# An antibody Fv against steroid Delta-isomerase

Our target is steroid Delta-isomerase from Actinomycetes: MAAQQIRETAERYVQLVATGPTSEILSLYAPDAVVEDPIGSDPRHGHEAIEQLYQALESMERKTELHAARIVGNHAAVSFTLVGEAGGHRMTLSAIDAMEFDEQGRITSMRAYWGPRRPDQRTDLSPATGPSAR

And here is the antibody Fv we start from: VH: EVQLVESGGVVVQPGGSLRLSCAASGFTFEFRIMSWVRQAPGKGLEWVSLISPDGDDKYYADSVKGRFTISRDNSKNSLYLQMSSLRAEDTALYYCASLLPGPSGLIPRGMDVWGKGTTVTVSS VL: DIQMTQSPSSLSASVGDRVTITCQASQVVKKALNWYQQKPGKAPKLLIYDASYLQTGVPSRFSGSGSGTDFTFTISSLQPEDIATYYCQQSWSIPLTFGPGTKVDIK

Predicted structure:
């Protein structure tokens, strides 16, 4: 699998999350693909279950900004920001999506990493340079 | 087993204060929008408040704004509602609820997990 | 704020009947509309989310449809255990708002 093809699919995915219909997002997925969004949630198997996830996006105005995509073999890690607006409120999410691809360049696995603050967001905890803060 | 358990409901005088707690288990609490919903005796459901997964975004019904504060402690899998300046119309069964995850986790959806509720009675 | 109405406010039907409840939003909510069942003395239970999707573990006799402002909830063949009050709720806009409920009884 050429890394350029995987990169283009990942970039198209982020664009479709912002502007595309659910059917185009689904066309990027293999028929038996598995999605965890976010990681640790119940897995969604196959197009029918994955469709339900992305149809929620159609209920809001949304924009995305791609920050980085890293490709290794048949895997990609994609960093982006999603801004969603519905009913007069606005929320912003920064996510990393980990993707695996088949030989036809379709997504077979997607795991989305987003959530509340992580250790790298805690500026007052620097255990590597001082007394243990564990 | 996915579970939400509320506590702290008591009889309290008008103008009093009370803190409700909700303990979550069996799911990844820190990724969920959480909400309080109340139901006055013999009445329908009324949304009270919700809080984003990281706790930074908080929203309130007009009827409680300025008197109630929602908060969460993700390290304890706990949701809280601090109530003050309580009124007779705040008498209700208070439910803790978790919202379905969305693609961003920021957009409210249906409430798929509910506790059994804790009763708050505001009576002189 | 988006006000929700439901019709009818109550109904009685026989076991096996088709039951239909309607819900109307005062403003467009697209498909951000959910349906809950609440049995006496119990917490609400999500049945239908995003207008038409069946929550895991919910019997297939329950269904929902609609978009925009007008929504329909259907029980295709009423069962004795379906005695409950049913609520619609929009999740398009904060504040989140519920309909007033429809009480369903067996004749």
């Amino acid at each position: 699998m050429a890394a350029q093809q995987i990169r283009e699919t990942a970039e198209r995915y982020v664009q479709l999350v912002a502007t595309g219909p659910t059917s185009e997002i689904l066309s990027l997925y293999a028929p038996d693909a598995v999605v965890e969004d976010p990681i640790g949630s119940d897995p969604r198997h196959g197009h029918e279950a994955i469709e339900q996830l992305y149809q929620a996006l159609e209920s809001m105005e949304r924009k995305t900004e791609l920050h980085a995509a890293r490709i290794v073999g048949n895997h990609a890690a994609v960093s982006f920001t999603l801004v969603g607006e519905a009913g007069g409120h606005r929320m912003t999410l920064s996510a990393i999506d980990a993707m695996e691809f088949d030989e036809q360049g379709r997504i077979t696995s997607m795991r989305a990493y987003w959530g509340p603050r992580r250790p790298d967001q805690r500026t007052d905890l620097s255990p590597a340079t001082g007394p243990s803060a564990r | 087993e996915v579970q939400l358990v509320e506590s702290g409901g008591v009889v309290v005088q008008p103008g009093g204060s009370l803190r409700l707690s909700c303990a979550a288990s069996g799911f990844t609490f820190e990724f969920r929008i959480m909400s309080w919903v109340r139901q006055a005796p013999g009445k329908g459901l009324e949304w009270v408040s919700l809080i984003s997964p990281d706790g930074d975004d908080k929203y309130y019904a007009d009827s409680v704004k300025g008197r109630f504060t929602i908060s969460r402690d993700n390290s304890k899998n706990s949701l809280y509602l601090q109530m003050s300046s309580l009124r007779a119309e705040d008498t209700a069964l208070y439910y803790c609820a978790s919202l379905l995850p969305g693609p961003s986790g920021l957009i409210p959806r249906g409430m798929d997990v509910w506790g059994k509720g804790t009763t708050v009675t505001v009576s002189s | 704020d988006i006000q929700m109405t439901q019709s009818p406010s109550s109904l009685s039907a026989s076991v096996g009947d088709r039951v239909t409840i309607t819900c109307q939003a005062s403003q467009v909510v697209k498909k951000a509309l959910n349906w809950y069942q609440q049995k006496p003395g119990k917490a609400p239970k999500l049945l239908i989310y995003d207008a038409s999707y069946l929550q895991t573990g919910v019997p297939s006799r329950f269904s929902g449809s609609g978009s925009g402002t007008d929504f329909t909830f259907t029980i295709s063949s009423l069962q004795p255990e379906d005695i409950a009050t049913y609520y619609c709720q929009q999740s398009w806009s904060i504040p989140l708002t519920f309909g007033p409920g429809t009480k369903v009884d067996i004749k």

Let's get our bearings. The site is a largely hydrophobic pocket between the target's strands and a helix that includes Gln52 to Ser59, with loops around Pro38 and Pro116 at its rim. At the start, CDR-H3 lies at the pocket, CDR-H1 and CDR-H2 meet those loops, and VL rests along the helix and near His89.

Antibody residues always carry VH or VL and are numbered sequentially along each chain; all others belong to the target. Every structure and binding effect here comes from a prediction model, not from measurement.

## The pocket and the VH rim

We begin with VH Ser104 to Tyr and VH Gly105 to His, both in CDR-H3. The serine rests on Leu93, and the glycine grazes Trp114. This candidate is predicted to bind better than the start and becomes the best design so far.

The tyrosine sits among Phe80, Leu82, Leu93, Ala95, Ala112 and Trp114, hydrogen-bonding to Tyr13 and Asp97 and, through its backbone, to Asp37. The histidine leans on Trp114. A ring with a polar tip plausibly suits this greasy pocket with polar partners inside, though the mutations arrive together.

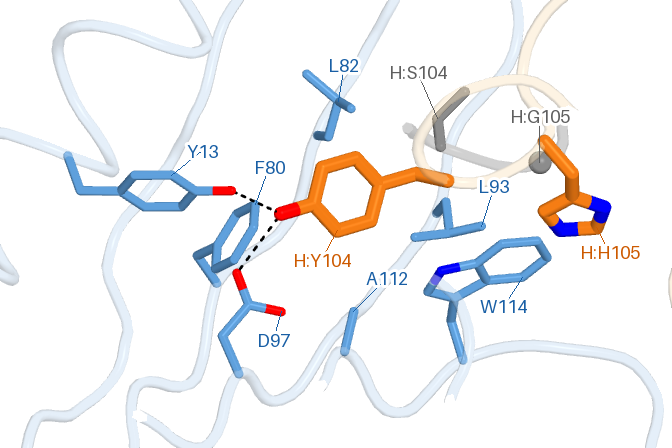
VH Ser104 to Tyr and VH Gly105 to His near Tyr13, Asp97 and Trp114, with old side chains gray, new ones orange and target residues blue. These views use one predicted model apiece and draw its polar contacts as dashes; the text goes by what most predictions agree on, which may be fewer bonds.

Now to CDR-H1, and VH Glu30 to Arg. The glutamate touches Pro116 and forms a salt bridge with Arg118. Predicted binding is about the same, so we keep the glutamate. The arginine only skims Gly40 and Pro116. Perhaps that salt bridge is worth little, or a new one between VL Lys30 and Glu61 compensates.

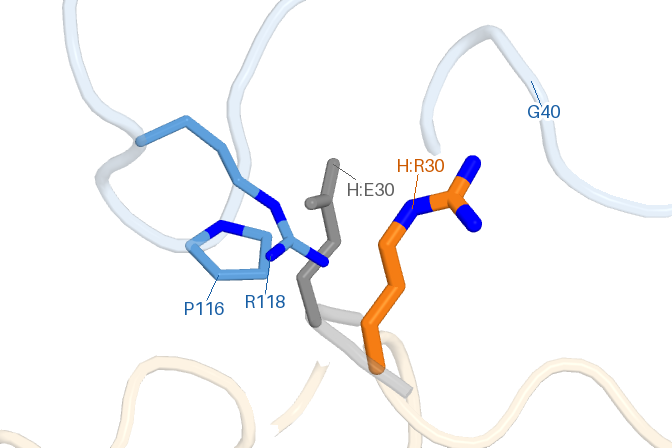
VH Glu30 to Arg, with Gly40, Pro116 and Arg118.

In the same loop comes VH Ile33 to Trp, where the isoleucine has no consistent partner. The mutation is computed to be favorable, and we carry it forward. Tryptophan reaches Met91, probably because its broad ring spans a gap that isoleucine leaves open. VH His105 also picks up Pro38.

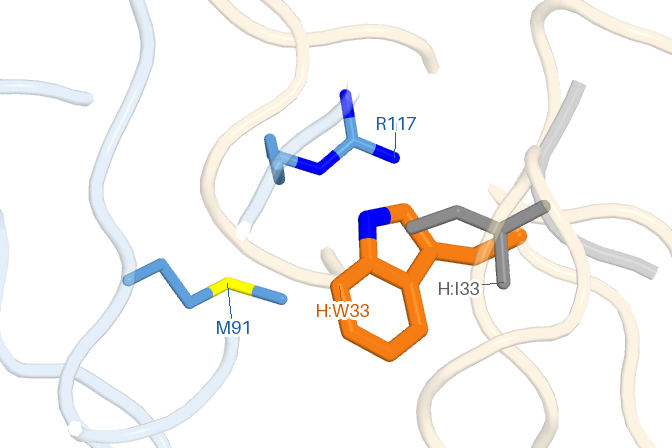
VH Ile33 to Trp, with Met91 and Arg117.

What about VH Asp54 to Glu, in CDR-H2? The aspartate hydrogen-bonds to the backbone of Arg117. The prediction hardly moves, and the aspartate stays. The longer glutamate lies against Pro116 instead, apparently an even exchange.

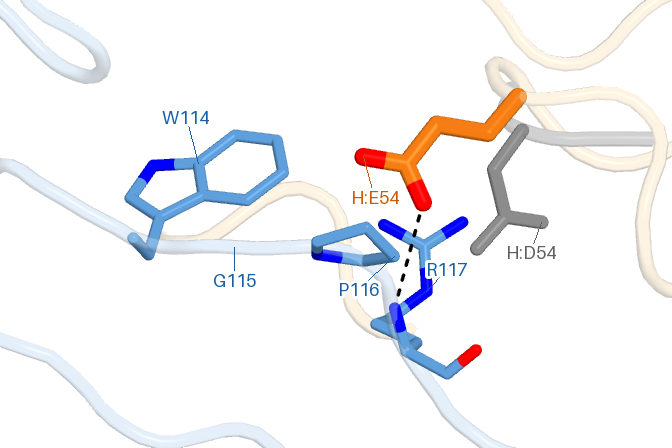
VH Asp54 to Glu beside the target's Trp114 to Arg117 segment.

## Along CDR-H3

Take VH Arg109 to Met. The arginine lies on Ala56 and hydrogen-bonds to the backbone of Gln52, while sitting near the like-charged Arg44. This candidate is predicted to bind far more weakly, and we set it aside.

Methionine keeps the Ala56 contact but cannot donate that hydrogen bond, and VL Asp50 lets go of Gln55. The polar hold on the helix seems to matter more than any repulsion from Arg44.

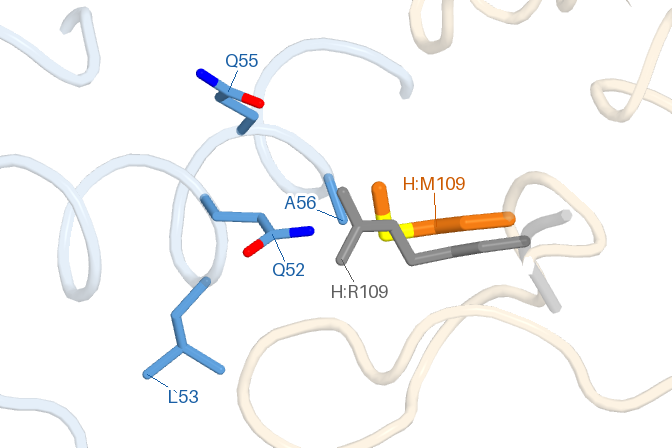
VH Arg109 to Met, with Gln52, Leu53, Gln55 and Ala56.

Next is VH Tyr104 to His, replacing the ring that occupies the pocket and bonds to Tyr13 and Asp97. The mutation is computed to be strongly unfavorable, so tyrosine remains. The model cannot place the histidine reliably, which leaves no contacts to interpret. A shorter, more polar ring may neither fill the pocket nor reach those partners.

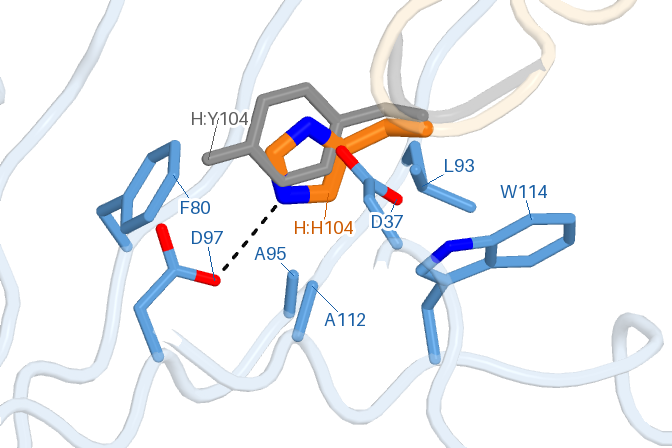
VH Tyr104 to His, with Asp37, Phe80, Leu93, Asp97 and Trp114.

## The flanking VH and VL loops

This candidate pairs VH Phe31 to Leu with VL Ser93 to Leu. The phenylalanine sits on Pro38, and the serine, in CDR-L3, brushes Gly87. Predicted binding is worse, and neither is kept.

The leucines contact those same residues, while VL Asp50 loses its hydrogen bond to Gln55 and VL Tyr53 leaves Gln52. An aromatic face may suit proline better than leucine does, but either mutation could be responsible.

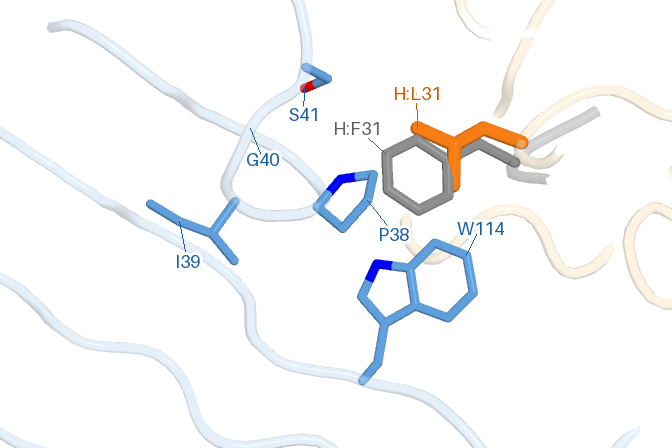
VH Phe31 to Leu, with Pro38, Ile39, Gly40 and Ser41.

Then we have VH Asp57 to Glu with VL Ile94 to Leu. The aspartate, in CDR-H2, lightly touches His89 and Met91, and the isoleucine just reaches Gly87. The pair is computed to be roughly neutral, and we leave it behind.

Both new side chains stay marginal, glutamate by Met91 and leucine by His89. Notice that the same VL contacts with Gln55 and Gln52 disappear here, so their loss alone probably doesn't explain the previous result.

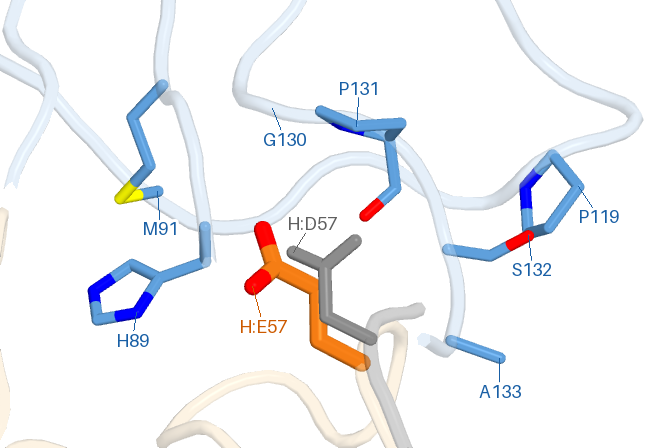
VH Asp57 to Glu, with target residues including His89 and Met91.

Still in CDR-L3, consider VL Trp92 to Tyr. The tryptophan covers Ser59 and Met60. This candidate is predicted to bind more tightly, and it is now the best design so far. Tyrosine retains only Ser59, but the backbone of VL Lys31 gains a hydrogen bond to that serine. The smaller ring may let CDR-L1 settle against the end of the helix.

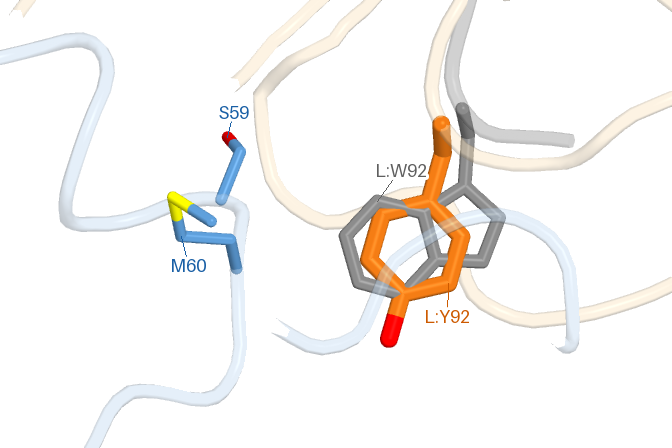
VL Trp92 to Tyr, with Ser59 and Met60.

Now try VH Phe31 to Thr with VL Ala32 to Thr. The phenylalanine here contacts Pro38 and Ser41, and the alanine grazes Ser59. Together they are predicted to bind worse, so both are dropped.

VH Thr31 holds Pro38 but not Ser41. VL Thr32 still only skims Ser59, and the VL Lys31 hydrogen bond is gone. Reduced coverage on one side or crowding on the other could account for this.

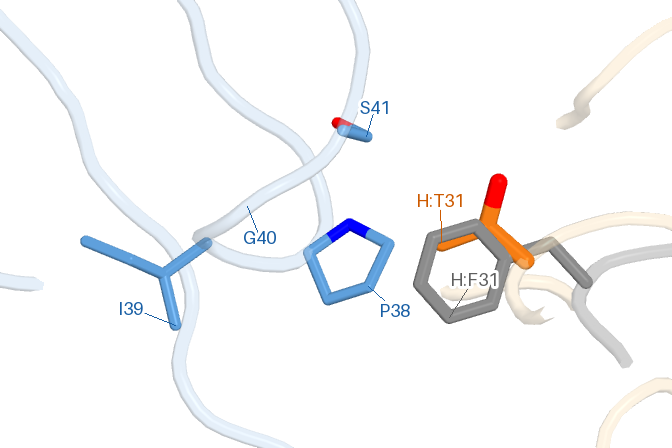
VH Phe31 to Thr, with Pro38, Ile39, Gly40 and Ser41.

## The pocket and its surroundings

Here we combine VH Glu30 to Arg, VH His105 to Gly and VH Ile107 to Phe. By now the glutamate has no stable contact, while the histidine rests on Trp114 and the isoleucine on Met60. The combination is computed to be favorable, and we keep all three.

The phenylalanine meets His89 and Met91, whereas the arginine and glycine make only glancing contacts. VH Leu106 gains Met91, and VH Asp54 forms a salt bridge with Arg117. Better hydrophobic packing is a reasonable guess, though no mutation is isolated. We do learn that the histidine is dispensable in this setting.

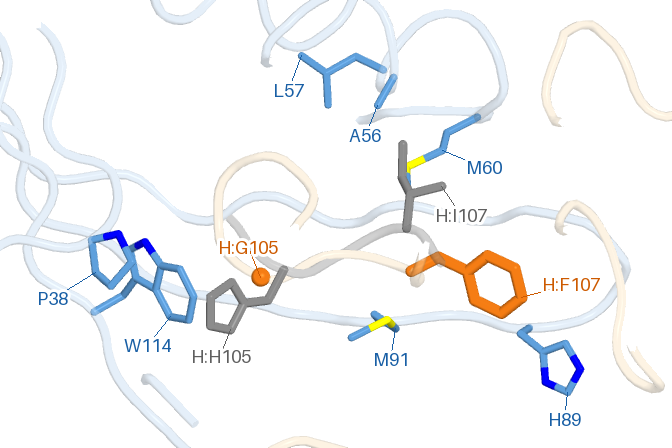
VH Ile107 to Phe and VH His105 to Gly, with Met60, His89, Met91 and Trp114.

Next come VH Asp57 to Ser and VH Leu106 to Val. The aspartate only brushes Arg117; the leucine touches Met60, Leu82 and Met91. This candidate is predicted to bind better and takes over as the best design so far.

Serine has no lasting contact, while valine keeps the leucine's partners and adds Leu93. VH Arg30 settles onto Pro116 and Arg118 despite the like charge, and the VH Asp54 salt bridge disappears. The compact valine may seat the loop more snugly, but we cannot separate its effect from the serine's.

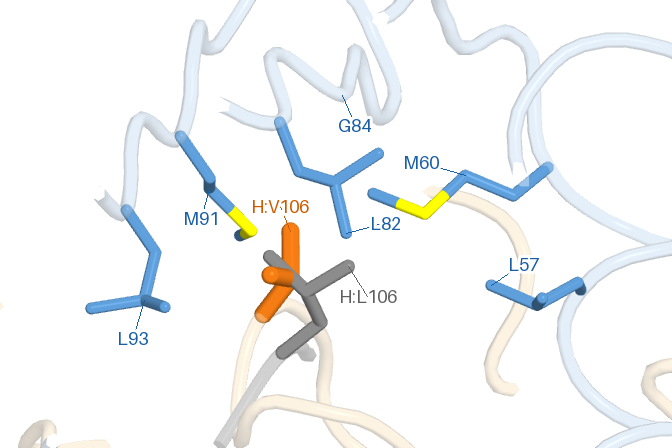
VH Leu106 to Val, with Met60, Leu82, Met91 and Leu93.

We turn to VH Phe31 to Arg with VL Tyr92 to Ile. The phenylalanine now spans Pro38, Gly40 and Ser41, and the tyrosine lies on Ser59. Binding is predicted to be much weaker, and we discard the pair.

Arginine keeps Pro38 and hydrogen-bonds to the backbone of Ile39, but gives up Gly40 and Ser41. Isoleucine still touches Ser59. Elsewhere, VH Arg30 leaves Pro116 and VL Tyr53 loses a hydrogen bond to Glu51. Losing either flat ring could be the cause.

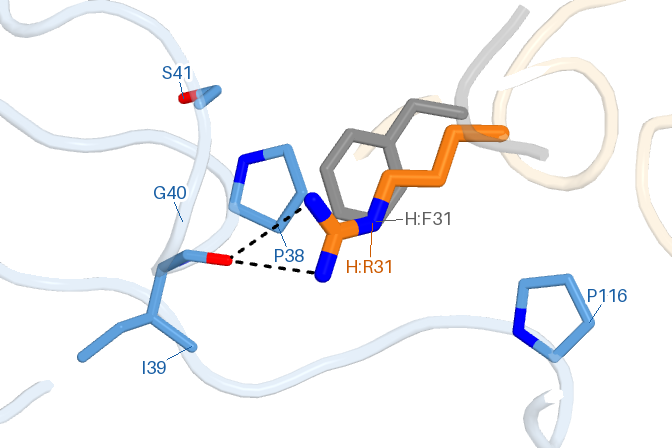
VH Phe31 to Arg, with Pro38, Ile39, Gly40, Ser41 and Pro116.

Back in the pocket, VH Tyr104 to Phe removes just the hydroxyl that bonds to Tyr13 and Asp97. This is computed to be highly unfavorable, so tyrosine stays. Phenylalanine preserves the packing and the backbone bond to Asp37, and even adds Val17. The likely cost is leaving the target's polar groups against a ring that cannot bond to them.

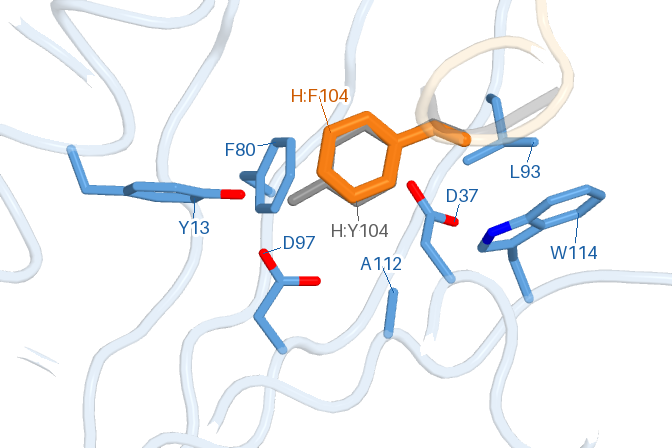
VH Tyr104 to Phe, with Tyr13, Asp37, Phe80 and Asp97.

Consider VH Phe107 to Trp with VL Asp50 to Trp. The phenylalanine now rests on Leu57 and Met60, and the aspartate, in CDR-L2, hydrogen-bonds to Gln55. The candidate is predicted to bind far worse and is not kept.

VH Trp107 shifts to Ala86, His89 and Met91, and VL Trp50 to Glu58 and Ser59. VL Lys30 and VL Lys31 lose their contacts with Ser59. The added bulk may disturb the fit along the helix, though we can't say which ring is responsible.

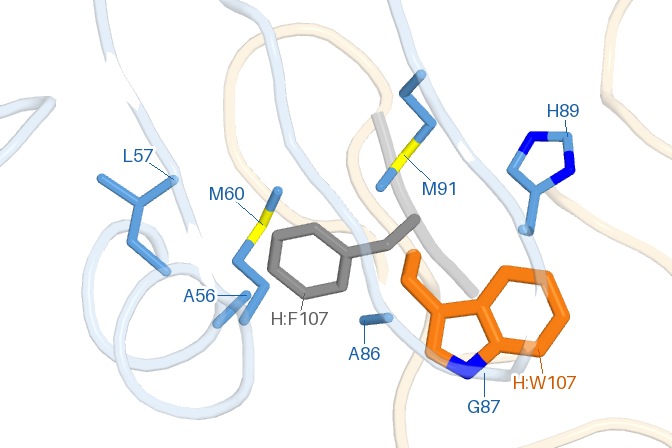
VH Phe107 to Trp, with Leu57, Met60, Ala86, His89 and Met91.

## The interface as a whole

The best design overall is the candidate that introduced VH Ser57 and VH Val106: VH: EVQLVESGGVVVQPGGSLRLSCAASGFTFRFRWMSWVRQAPGKGLEWVSLISPDGDSKYYADSVKGRFTISRDNSKNSLYLQMSSLRAEDTALYYCASLLPGPYGVFPRGMDVWGKGTTVTVSS VL: DIQMTQSPSSLSASVGDRVTITCQASQVVKKALNWYQQKPGKAPKLLIYDASYLQTGVPSRFSGSGSGTDFTFTISSLQPEDIATYYCQQSYSIPLTFGPGTKVDIK

It also carries VH Arg30, VH Trp33, VH Tyr104, VH Phe107 and VL Tyr92. It is predicted to bind far better than the start, and its modelled interface is confident.

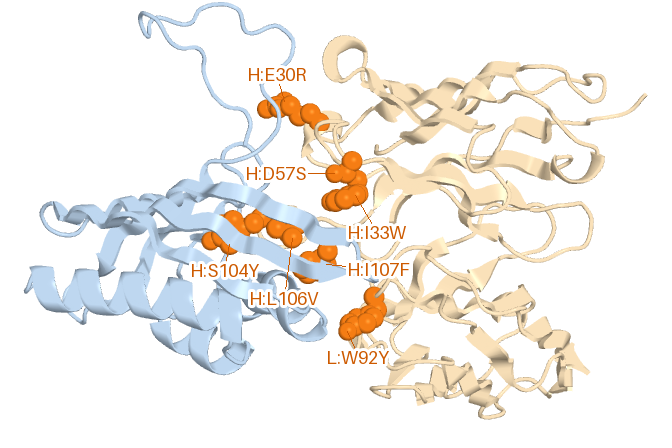
The final complex, with the target pale blue, the binder pale orange and side chains that differ from the start as orange spheres.

So what does this target want? Above all, the predictions favor tyrosine at VH 104, with its ring in the pocket and its hydroxyl reaching Tyr13 and Asp97. They also favor arginine at VH 109 for the Gln52 backbone, tryptophan at VH 33 for Met91, and tyrosine over tryptophan at VL 92, beside Ser59.

With less certainty, because these positions changed only alongside others, they favor a compact hydrophobe at VH 106, phenylalanine at VH 107, and phenylalanine at VH 31 over the Pro38 loop. VH 30, VH 54 and VH 57 appear more tolerant.

On these predictions, avoid histidine or phenylalanine at VH 104, methionine at VH 109, and tryptophans at VH 107 and VL 50 together. Fill the hydrophobic space, and keep the hydrogen bonds that hold the pocket and the helix.